Engineer: The target is a PIN domain-containing protein from the Rhizobium/Agrobacterium group: MRVLLDTHMIIAIVQRKLTDRFPDVQRVLLDAATEGFVSVASLWEIAIKTRLGKLQPGLTLDVIPAYLQGTGLKILPIDIAHVITAADPEPETRDPFDRLLLAQCKVEGLQLATVDRLLADHPLALRL

The starting binder is a nanobody: EVQLVESGGGLVQAGGSLRLSCVASGIISDLDGAAWYRQPPGNERDWVATIIDDKIGYADSVKGRFTVSRDNAKNTLYLQMNSLEPEDTATYYCWDFDSEIWGQGTLVTVSS

Predicted starting complex, target first:
């Protein structure tokens, strides 16, 4: 399966807490058939929150992409199609980062791994 | 004191091969999470490859030409570089994610 991780999952990976916080996601990613992705949108959200003092990711920002790729994740850039495509069906969240992640899932044929209650029932969300 | 020491750099002709080593000394985490970076002359440090446990990621520019391996008994990370090009000329550094330290670097020069 092809899975896009939400920003909370990426933060947990960078902090080395994925197994403790999201064991079902860890199990999905351990499956050799799974392709895991991290969006540049999540990296941007992490950078913003870190610079505002709202997040301590546990690594300096400039080495986070290298770390994530070393765990087997692929980095998904933001393309024009991602930004102009509506998140459909309409999600309950108004968070622009989460809405962009859903649009990327639609365009790229991915399922969103999330525990956010505003996203988890969305048709594009991965059922855990 | 924790140290990372890179070695194996030198002058090589285009199309040639080199093997770099990064030896960890002191209190170290077995290099379970480590990376190779390179800094071309006059440029910023670029990511080359990362190894986390048994998974490895490579930058697109080196994929298929470079191979990372690790020998935990020797606390050593290796970078096998094949089909070298002049664009691979750089000082190569290793990074340890646990101790958050850099090595001092080893210079690789690829002549055309």
């Amino acid at each position: 399966m092809r899975v896009l991780l939400d920003t909370h999952m990426i933060i947990a990976i960078v902090q080395r807490k994925l197994t403790d916080r999201f064991p079902d996601v860890q199990r999905v990613l351990l499956d050799a058939a799974t392709e895991g992705f991290v969006s540049v949108a999540s990296l941007w959200e992490i950078a913003i929150k870190t610079r505002l003092g709202k997040l301590q990711p546990g690594l300096t920002l400039d080495v986070i992409p290298a770390y994530l790729q070393g765990t087997g994740l692929k980095i998904l850039p933001i393309d024009i199609a991602h930004v102009i495509t509506a998140a459909d069906p309409e999600p309950e969240t108004r968070d622009p980062f989460d809405r962009l992640l859903l649009a990327q899932c639609k365009v790229e044929g991915l399922q969103l791994a999330t525990v956010d209650r505003l996203l988890a029932d969305h048709p594009l969300a991965l059922r855990l | 004191e924790v140290q990372l020491v890179e070695s194996g750099g030198g002058l090589v002709q285009a199309g040639g091969s080199l093997r770099l080593s990064c030896v960890a000394s002191g209190i170290i985490s077995d290099l379970d999470g480590a990376a190779w970076y390179r800094q071309p002359p006059g440029n910023e440090r670029d990511w080359v490859a990362t190894i986390i446990d048994d998974k490895i990621g490579y930058a697109d520019s080196v994929k298929g030409r470079f191979t990372v391996s690790r020998d935990n008994a020797k606390n050593t990370l290796y970078l096998q570089m094949n089909s070298l090009e002049p664009e691979d000329t750089a000082t190569y550094y290793c990074w340890d994610f646990d101790s958050e330290i850099w090595g001092q670097g080893t210079l690789v020069t690829v002549s055309s």

Where do they meet?

Analyst: The site centres on a helical stretch of the target that includes Val63, Ala66, Tyr67, Gln69, Gly70 and Thr71, with Arg16, Leu59 and Thr60 in nearby loops. Numbering is sequential along each chain, not by an antibody scheme. All structures and outcomes here are computed predictions, not experimental measurements.

Engineer: In the binder's CDR3, Phe97 rests against the target's Leu59, Val63, Ala66 and Tyr67. What does phenylalanine 97 to isoleucine do?

Analyst: It is predicted to weaken binding greatly, and no reliable bound arrangement emerges. Isoleucine is still hydrophobic, but probably cannot cover this patch as the ring does.

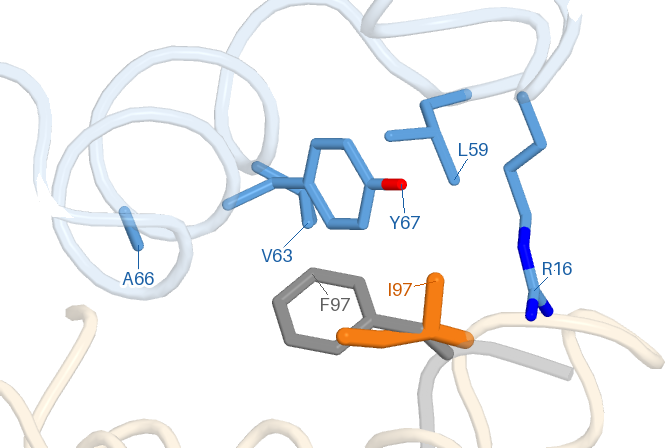
Phenylalanine 97 to isoleucine, with the old side chain gray, the new one orange, and target residues including Leu59, Val63 and Tyr67 blue. Only one of the repeated predictions is pictured each time, with dashes for its possible hydrogen bonds; the text counts only contacts that most of the models share.

Engineer: What about phenylalanine 97 to aspartate with aspartate 98 to tryptophan? Asp98 forms a salt bridge with the target's Arg16.

Analyst: That design is far inferior by the score, and its placement is uncertain. Putting charge on a hydrophobic patch and removing the salt bridge could both hurt.

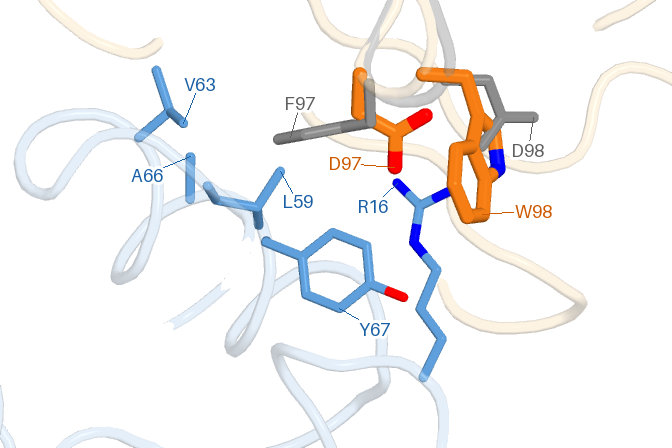
Phenylalanine 97 to aspartate and aspartate 98 to tryptophan, overlaid on the parent's pose near target Arg16, Val63 and Tyr67.

Engineer: The binder's Glu100 only grazes the target's Gly58 and Leu59. How does glutamate 100 to isoleucine fare?

Analyst: Predicted binding weakens sharply, with no dependable structure. Those faint contacts do not explain so large a loss.

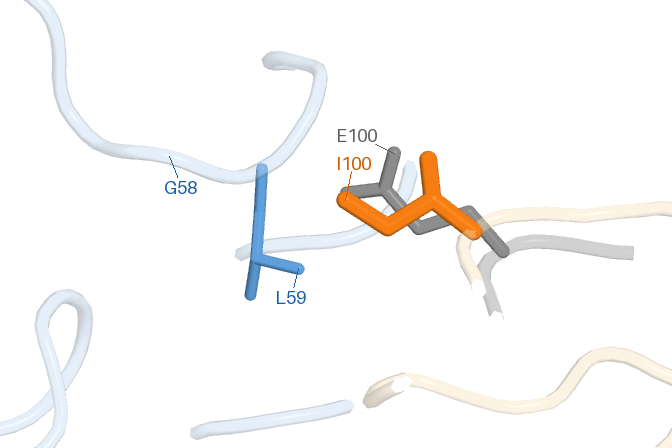
Glutamate 100 to isoleucine beside target Gly58 and Leu59.

Engineer: In CDR2, Ile52 lies against the target's Tyr67, Gly70 and Thr71. And isoleucine 52 to alanine?

Analyst: By the score it is far inferior, and the binder has no clear position. A lone methyl group probably leaves too much of the helix uncovered.

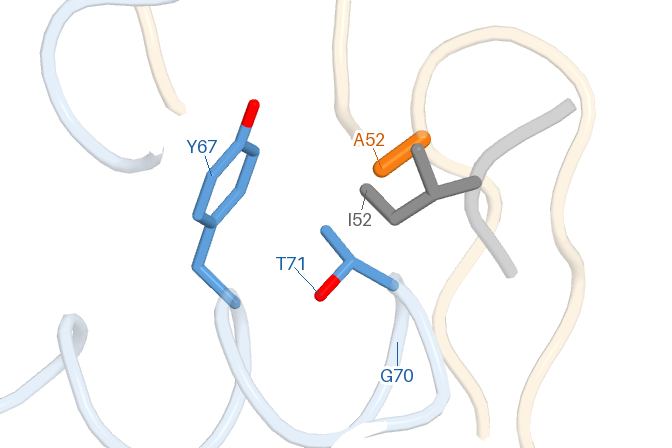
Isoleucine 52 to alanine beside target Tyr67, Gly70 and Thr71.

Engineer: Suppose isoleucine 52 to glutamine comes with phenylalanine 97 to tryptophan. Both old residues touch the target's Tyr67.

Analyst: The pair is predicted to weaken binding severely, leaving the complex uncertain. Added polarity at 52 or added bulk at 97 could be responsible.

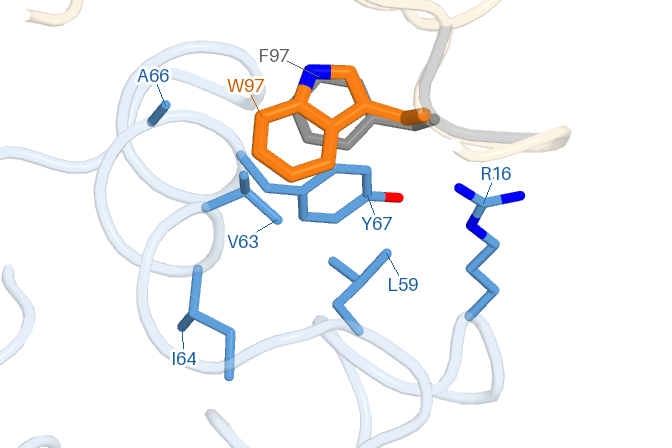
Phenylalanine 97 to tryptophan from the Gln52 design, overlaid on the parent's pose near target Leu59, Val63 and Tyr67.

Engineer: And at the same contacts, isoleucine 52 to phenylalanine with phenylalanine 97 to tryptophan?

Analyst: This too is far inferior by the score, without a trustworthy pose. The larger rings may crowd the helix, though neither design isolates tryptophan's effect.

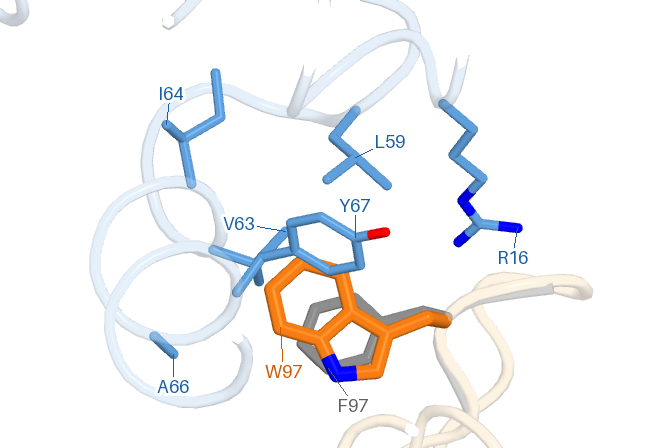
Phenylalanine 97 to tryptophan from the Phe52 design, overlaid on the parent's pose near target Leu59, Val63 and Tyr67.

Engineer: The binder's Gly57 brushes the target's Gln69 and Gly70. What happens with glycine 57 to aspartate?

Analyst: Binding is predicted to weaken greatly, and no convincing complex forms. There may be little room for a charged side chain so near the helix.

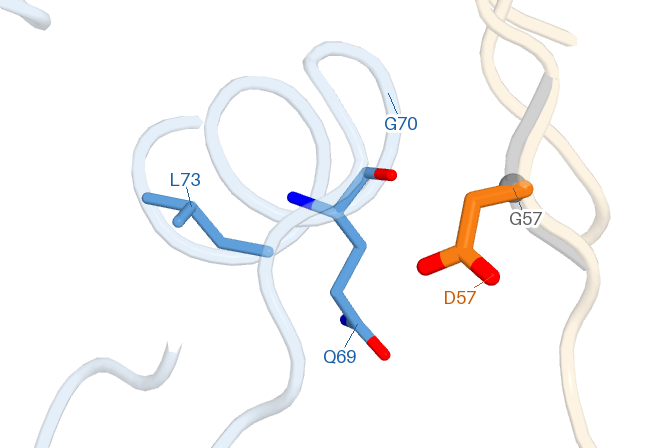
Glycine 57 to aspartate, overlaid on the parent's pose near target Gln69 and Gly70.

Engineer: The binder's Lys55 leans on the target's Thr71. How about lysine 55 to valine?

Analyst: The swap is far inferior by the score, with the pose unresolved. Perhaps a branched, nonpolar side chain suits this part of CDR2 poorly.

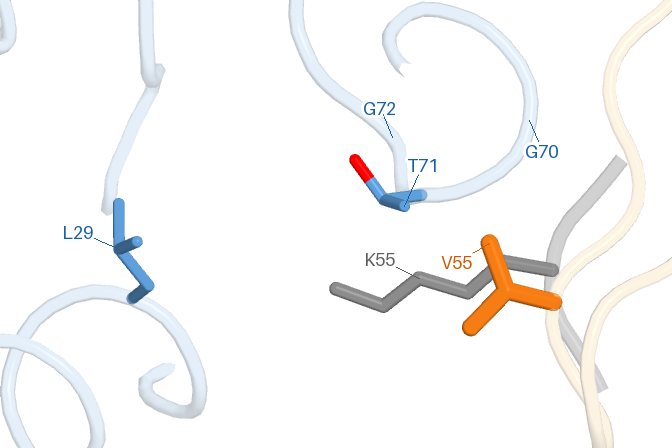
Lysine 55 to valine beside target Gly70, Thr71 and Gly72.

Engineer: What does phenylalanine 97 to glutamine do, where the ring meets the target's Leu59, Val63, Ala66 and Tyr67?

Analyst: It is predicted to weaken binding heavily and gives no reliable placement. A flexible amide is probably a poor substitute on that hydrophobic surface.

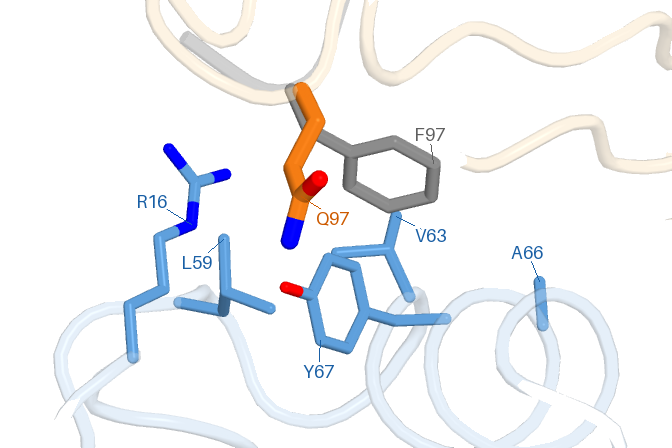
Phenylalanine 97 to glutamine, overlaid on the parent's pose near target Leu59, Val63 and Tyr67.

Engineer: Consider lysine 55 to leucine with aspartate 98 to proline. The old residues contact the target's Thr71 and Arg16, respectively.

Analyst: The design is far inferior by the score, and its pose is unclear. Proline forfeits the salt bridge and may distort CDR3, but leucine could contribute. The starting nanobody remains the parent.

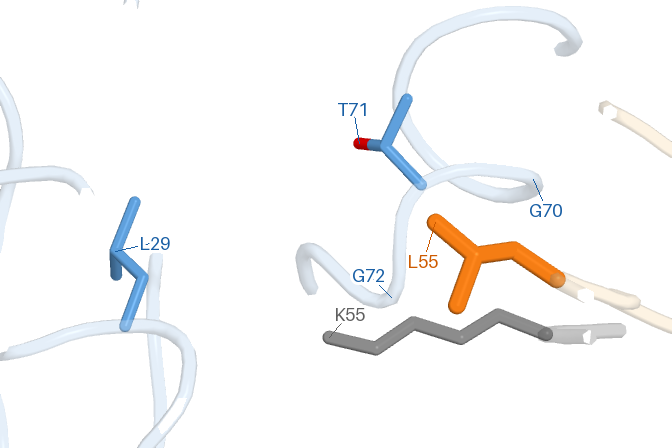
Lysine 55 to leucine beside target Gly70, Thr71 and Gly72.

Engineer: Consider aspartate 32 to asparagine with lysine 55 to serine. Asp32, in CDR1, has no steady target contact, while Lys55 meets the target's Thr71.

Analyst: Together they are predicted to strengthen binding, and this design becomes the parent. Ser55 keeps the Thr71 contact and hydrogen-bonds to the target's Gly70 backbone, while Asn32 has no steady partner. The short hydroxyl side chain may help, but neither swap can be credited alone.

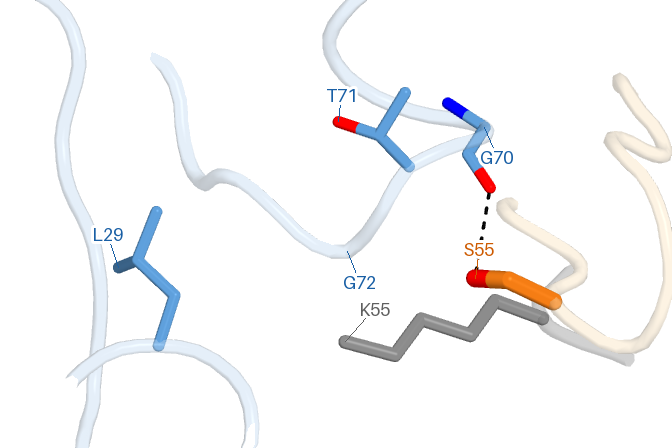
Lysine 55 to serine beside target Gly70, Thr71 and Gly72.

Engineer: In this parent, Glu100 lightly touches the target's Gly58, Leu59 and Thr60. What about glutamate 100 to aspartate?

Analyst: Predicted binding weakens greatly, with no settled pose. Since the charge is preserved, glutamate's reach may matter.

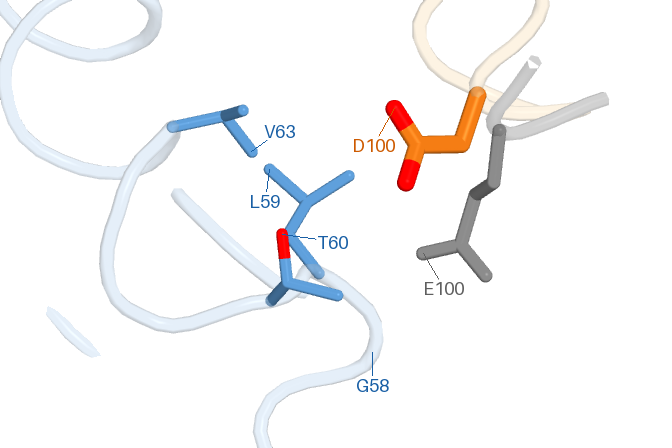
Glutamate 100 to aspartate beside target Gly58, Leu59 and Thr60.

Engineer: Gly33, in CDR1, makes no consistent target contact. How does glycine 33 to alanine fare?

Analyst: It is superior by the score and joins the parent. Ala33 just reaches the target's Arg16 and Tyr67. Its methyl may fill a small gap or steady the loop.

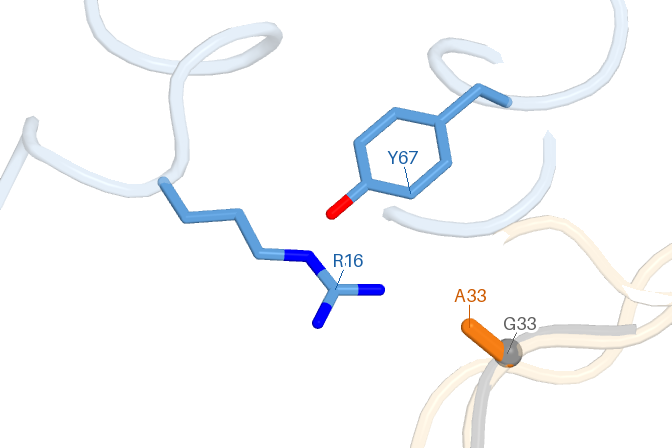
Glycine 33 to alanine beside target Arg16 and Tyr67.

Engineer: The binder's Thr50 hydrogen-bonds to the target's Ala66 backbone and sits against Ala66 and Gly70. And threonine 50 to arginine?

Analyst: That is predicted to weaken binding drastically, and the binder cannot be placed with confidence. Arginine is probably too long for this close approach to the helix.

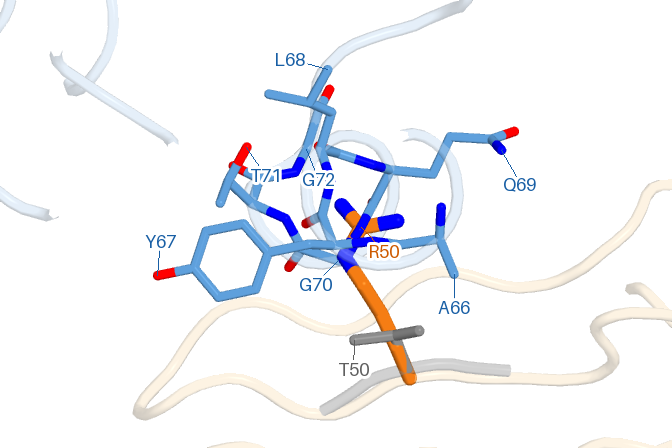
Threonine 50 to arginine, overlaid on the parent's pose near target Ala66, Gln69 and Gly70.

Engineer: What about isoleucine 56 to leucine with glycine 57 to alanine? Both old residues skim the target's Gly70, and Gly57 also skims Gln69.

Analyst: Predicted binding is essentially unchanged, so the parent stays. The binder's Ala57 and Trp102 settle against the target's Gln69 and Val63, respectively, but Leu56 has no steady contact and Thr50 loses its packing against Ala66. The gains and losses may cancel.

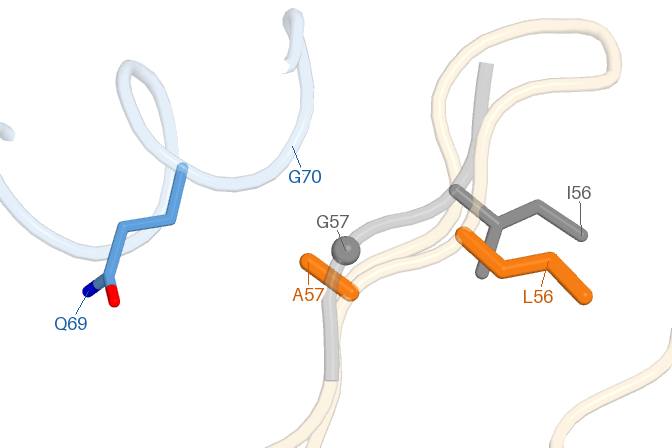
Isoleucine 56 to leucine and glycine 57 to alanine beside target Gln69 and Gly70.

Engineer: And glycine 57 to serine alone, at that same light contact?

Analyst: It is inferior by the score, although Ser57 hydrogen-bonds to the target's Gln69 backbone. The bond may not repay the cost of fitting a polar group there and stripping its water.

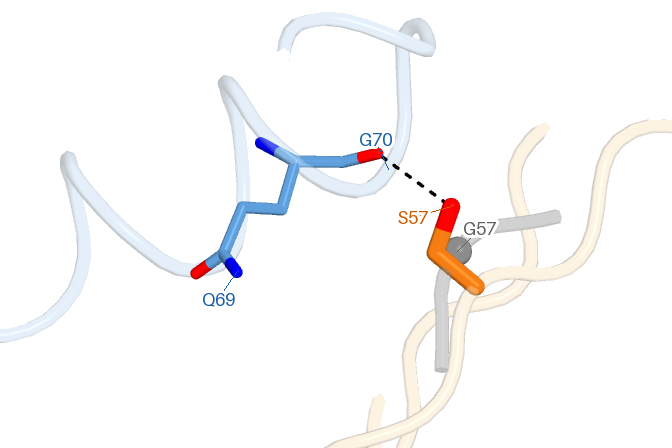
Glycine 57 to serine beside target Gln69 and Gly70.

Engineer: Phenylalanine 97 to tyrosine adds a hydroxyl to the ring that covers the target's Leu59, Val63, Ala66 and Tyr67. What follows?

Analyst: Binding is predicted to weaken greatly. Tyr97 hydrogen-bonds to the target's Tyr67 backbone and keeps the ring's contacts except Ala66, while the binder's Thr50 loses its hydrogen bond to Ala66. Accommodating the hydroxyl probably shifts the binder on the helix.

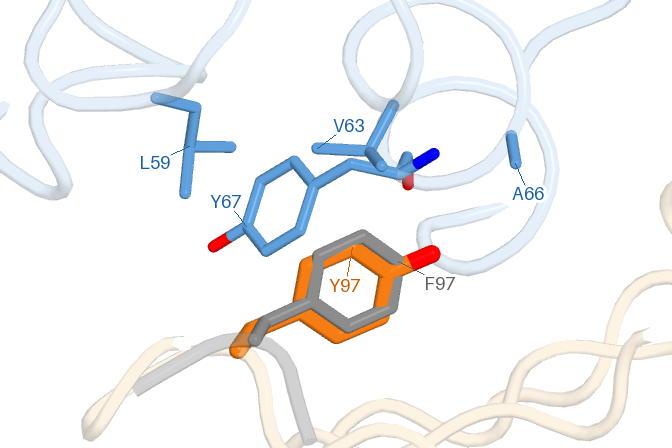
Phenylalanine 97 to tyrosine beside target Leu59, Val63, Ala66 and Tyr67.

Engineer: The parent's Ser55 hydrogen-bonds to the target's Gly70 backbone. How about serine 55 to valine?

Analyst: By the score, that is far inferior. Val55 touches the target's Thr71 but loses the hydrogen bond. Valine also fares poorly against lysine, so its branching or lack of polarity may matter beyond that bond.

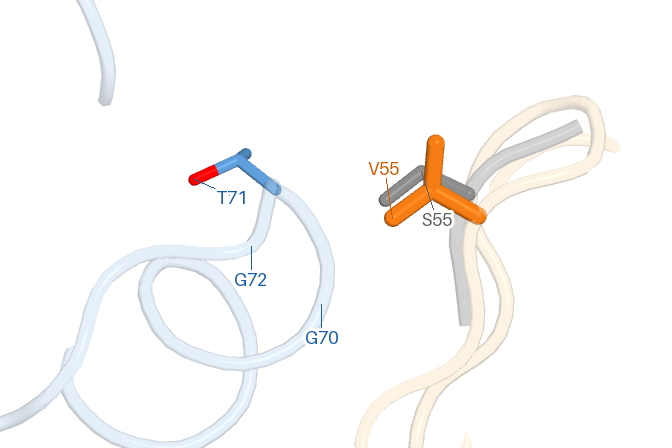
Serine 55 to valine beside target Gly70, Thr71 and Gly72.

Engineer: The binder's Ile52 still contacts the target's Tyr67, Gly70 and Thr71. What does isoleucine 52 to valine do?

Analyst: It is predicted to strengthen binding and is kept. Val52 touches the same residues, so contacts alone do not explain the gain. It may fit more comfortably while retaining coverage that alanine lacks.

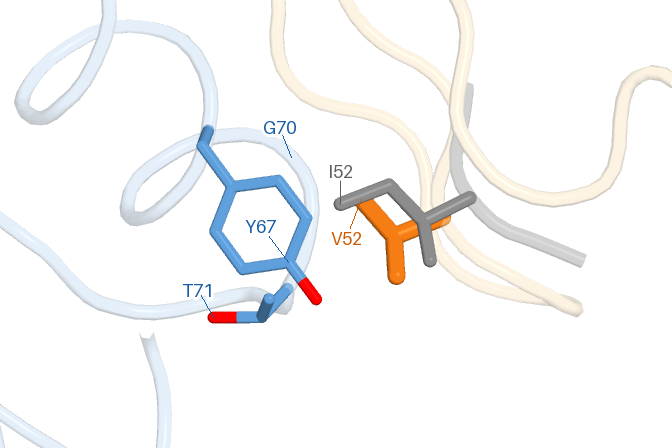
Isoleucine 52 to valine beside target Tyr67, Gly70 and Thr71.

Engineer: Which design is best overall?

Analyst: The one carrying Asn32, Ala33, Val52 and Ser55, which is far superior to the start by the score and has a confidently predicted interface: EVQLVESGGGLVQAGGSLRLSCVASGIISDLNAAAWYRQPPGNERDWVATIVDDSIGYADSVKGRFTVSRDNAKNTLYLQMNSLEPEDTATYYCWDFDSEIWGQGTLVTVSS

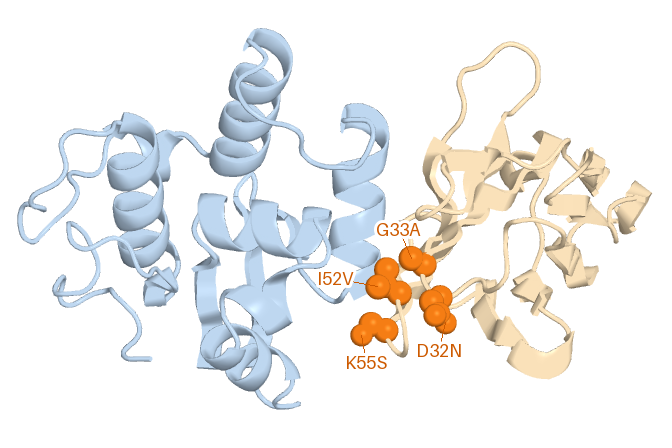
The whole final complex, with the target pale blue, the binder pale orange and side chains that differ from the start as orange spheres.

Engineer: What does this target want from a binder?

Analyst: The predictions favor a closely fitted, largely hydrophobic face against its helix. The binder's Phe97 covers Leu59, Val63, Ala66 and Tyr67, Val52 covers Tyr67, Gly70 and Thr71, and compact Thr50 hydrogen-bonds to the Ala66 backbone. Framework Trp47 and Trp95 add helix contacts, though no swap tests them.

Around that core, they favor polar side chains. In the final model, the binder's Asp98 pairs with the target's Arg16, Glu100 hydrogen-bonds to Thr60, and Ser55 touches Thr71, although its bond to Gly70 no longer appears. Small residues suit the binder's positions 33 and 57: alanine at the former, and glycine or possibly alanine at the latter.

They argue against replacing the binder's Phe97 or Glu100, even with close relatives, and against alanine at 52, arginine at 50, valine at 55, and serine or aspartate at 57.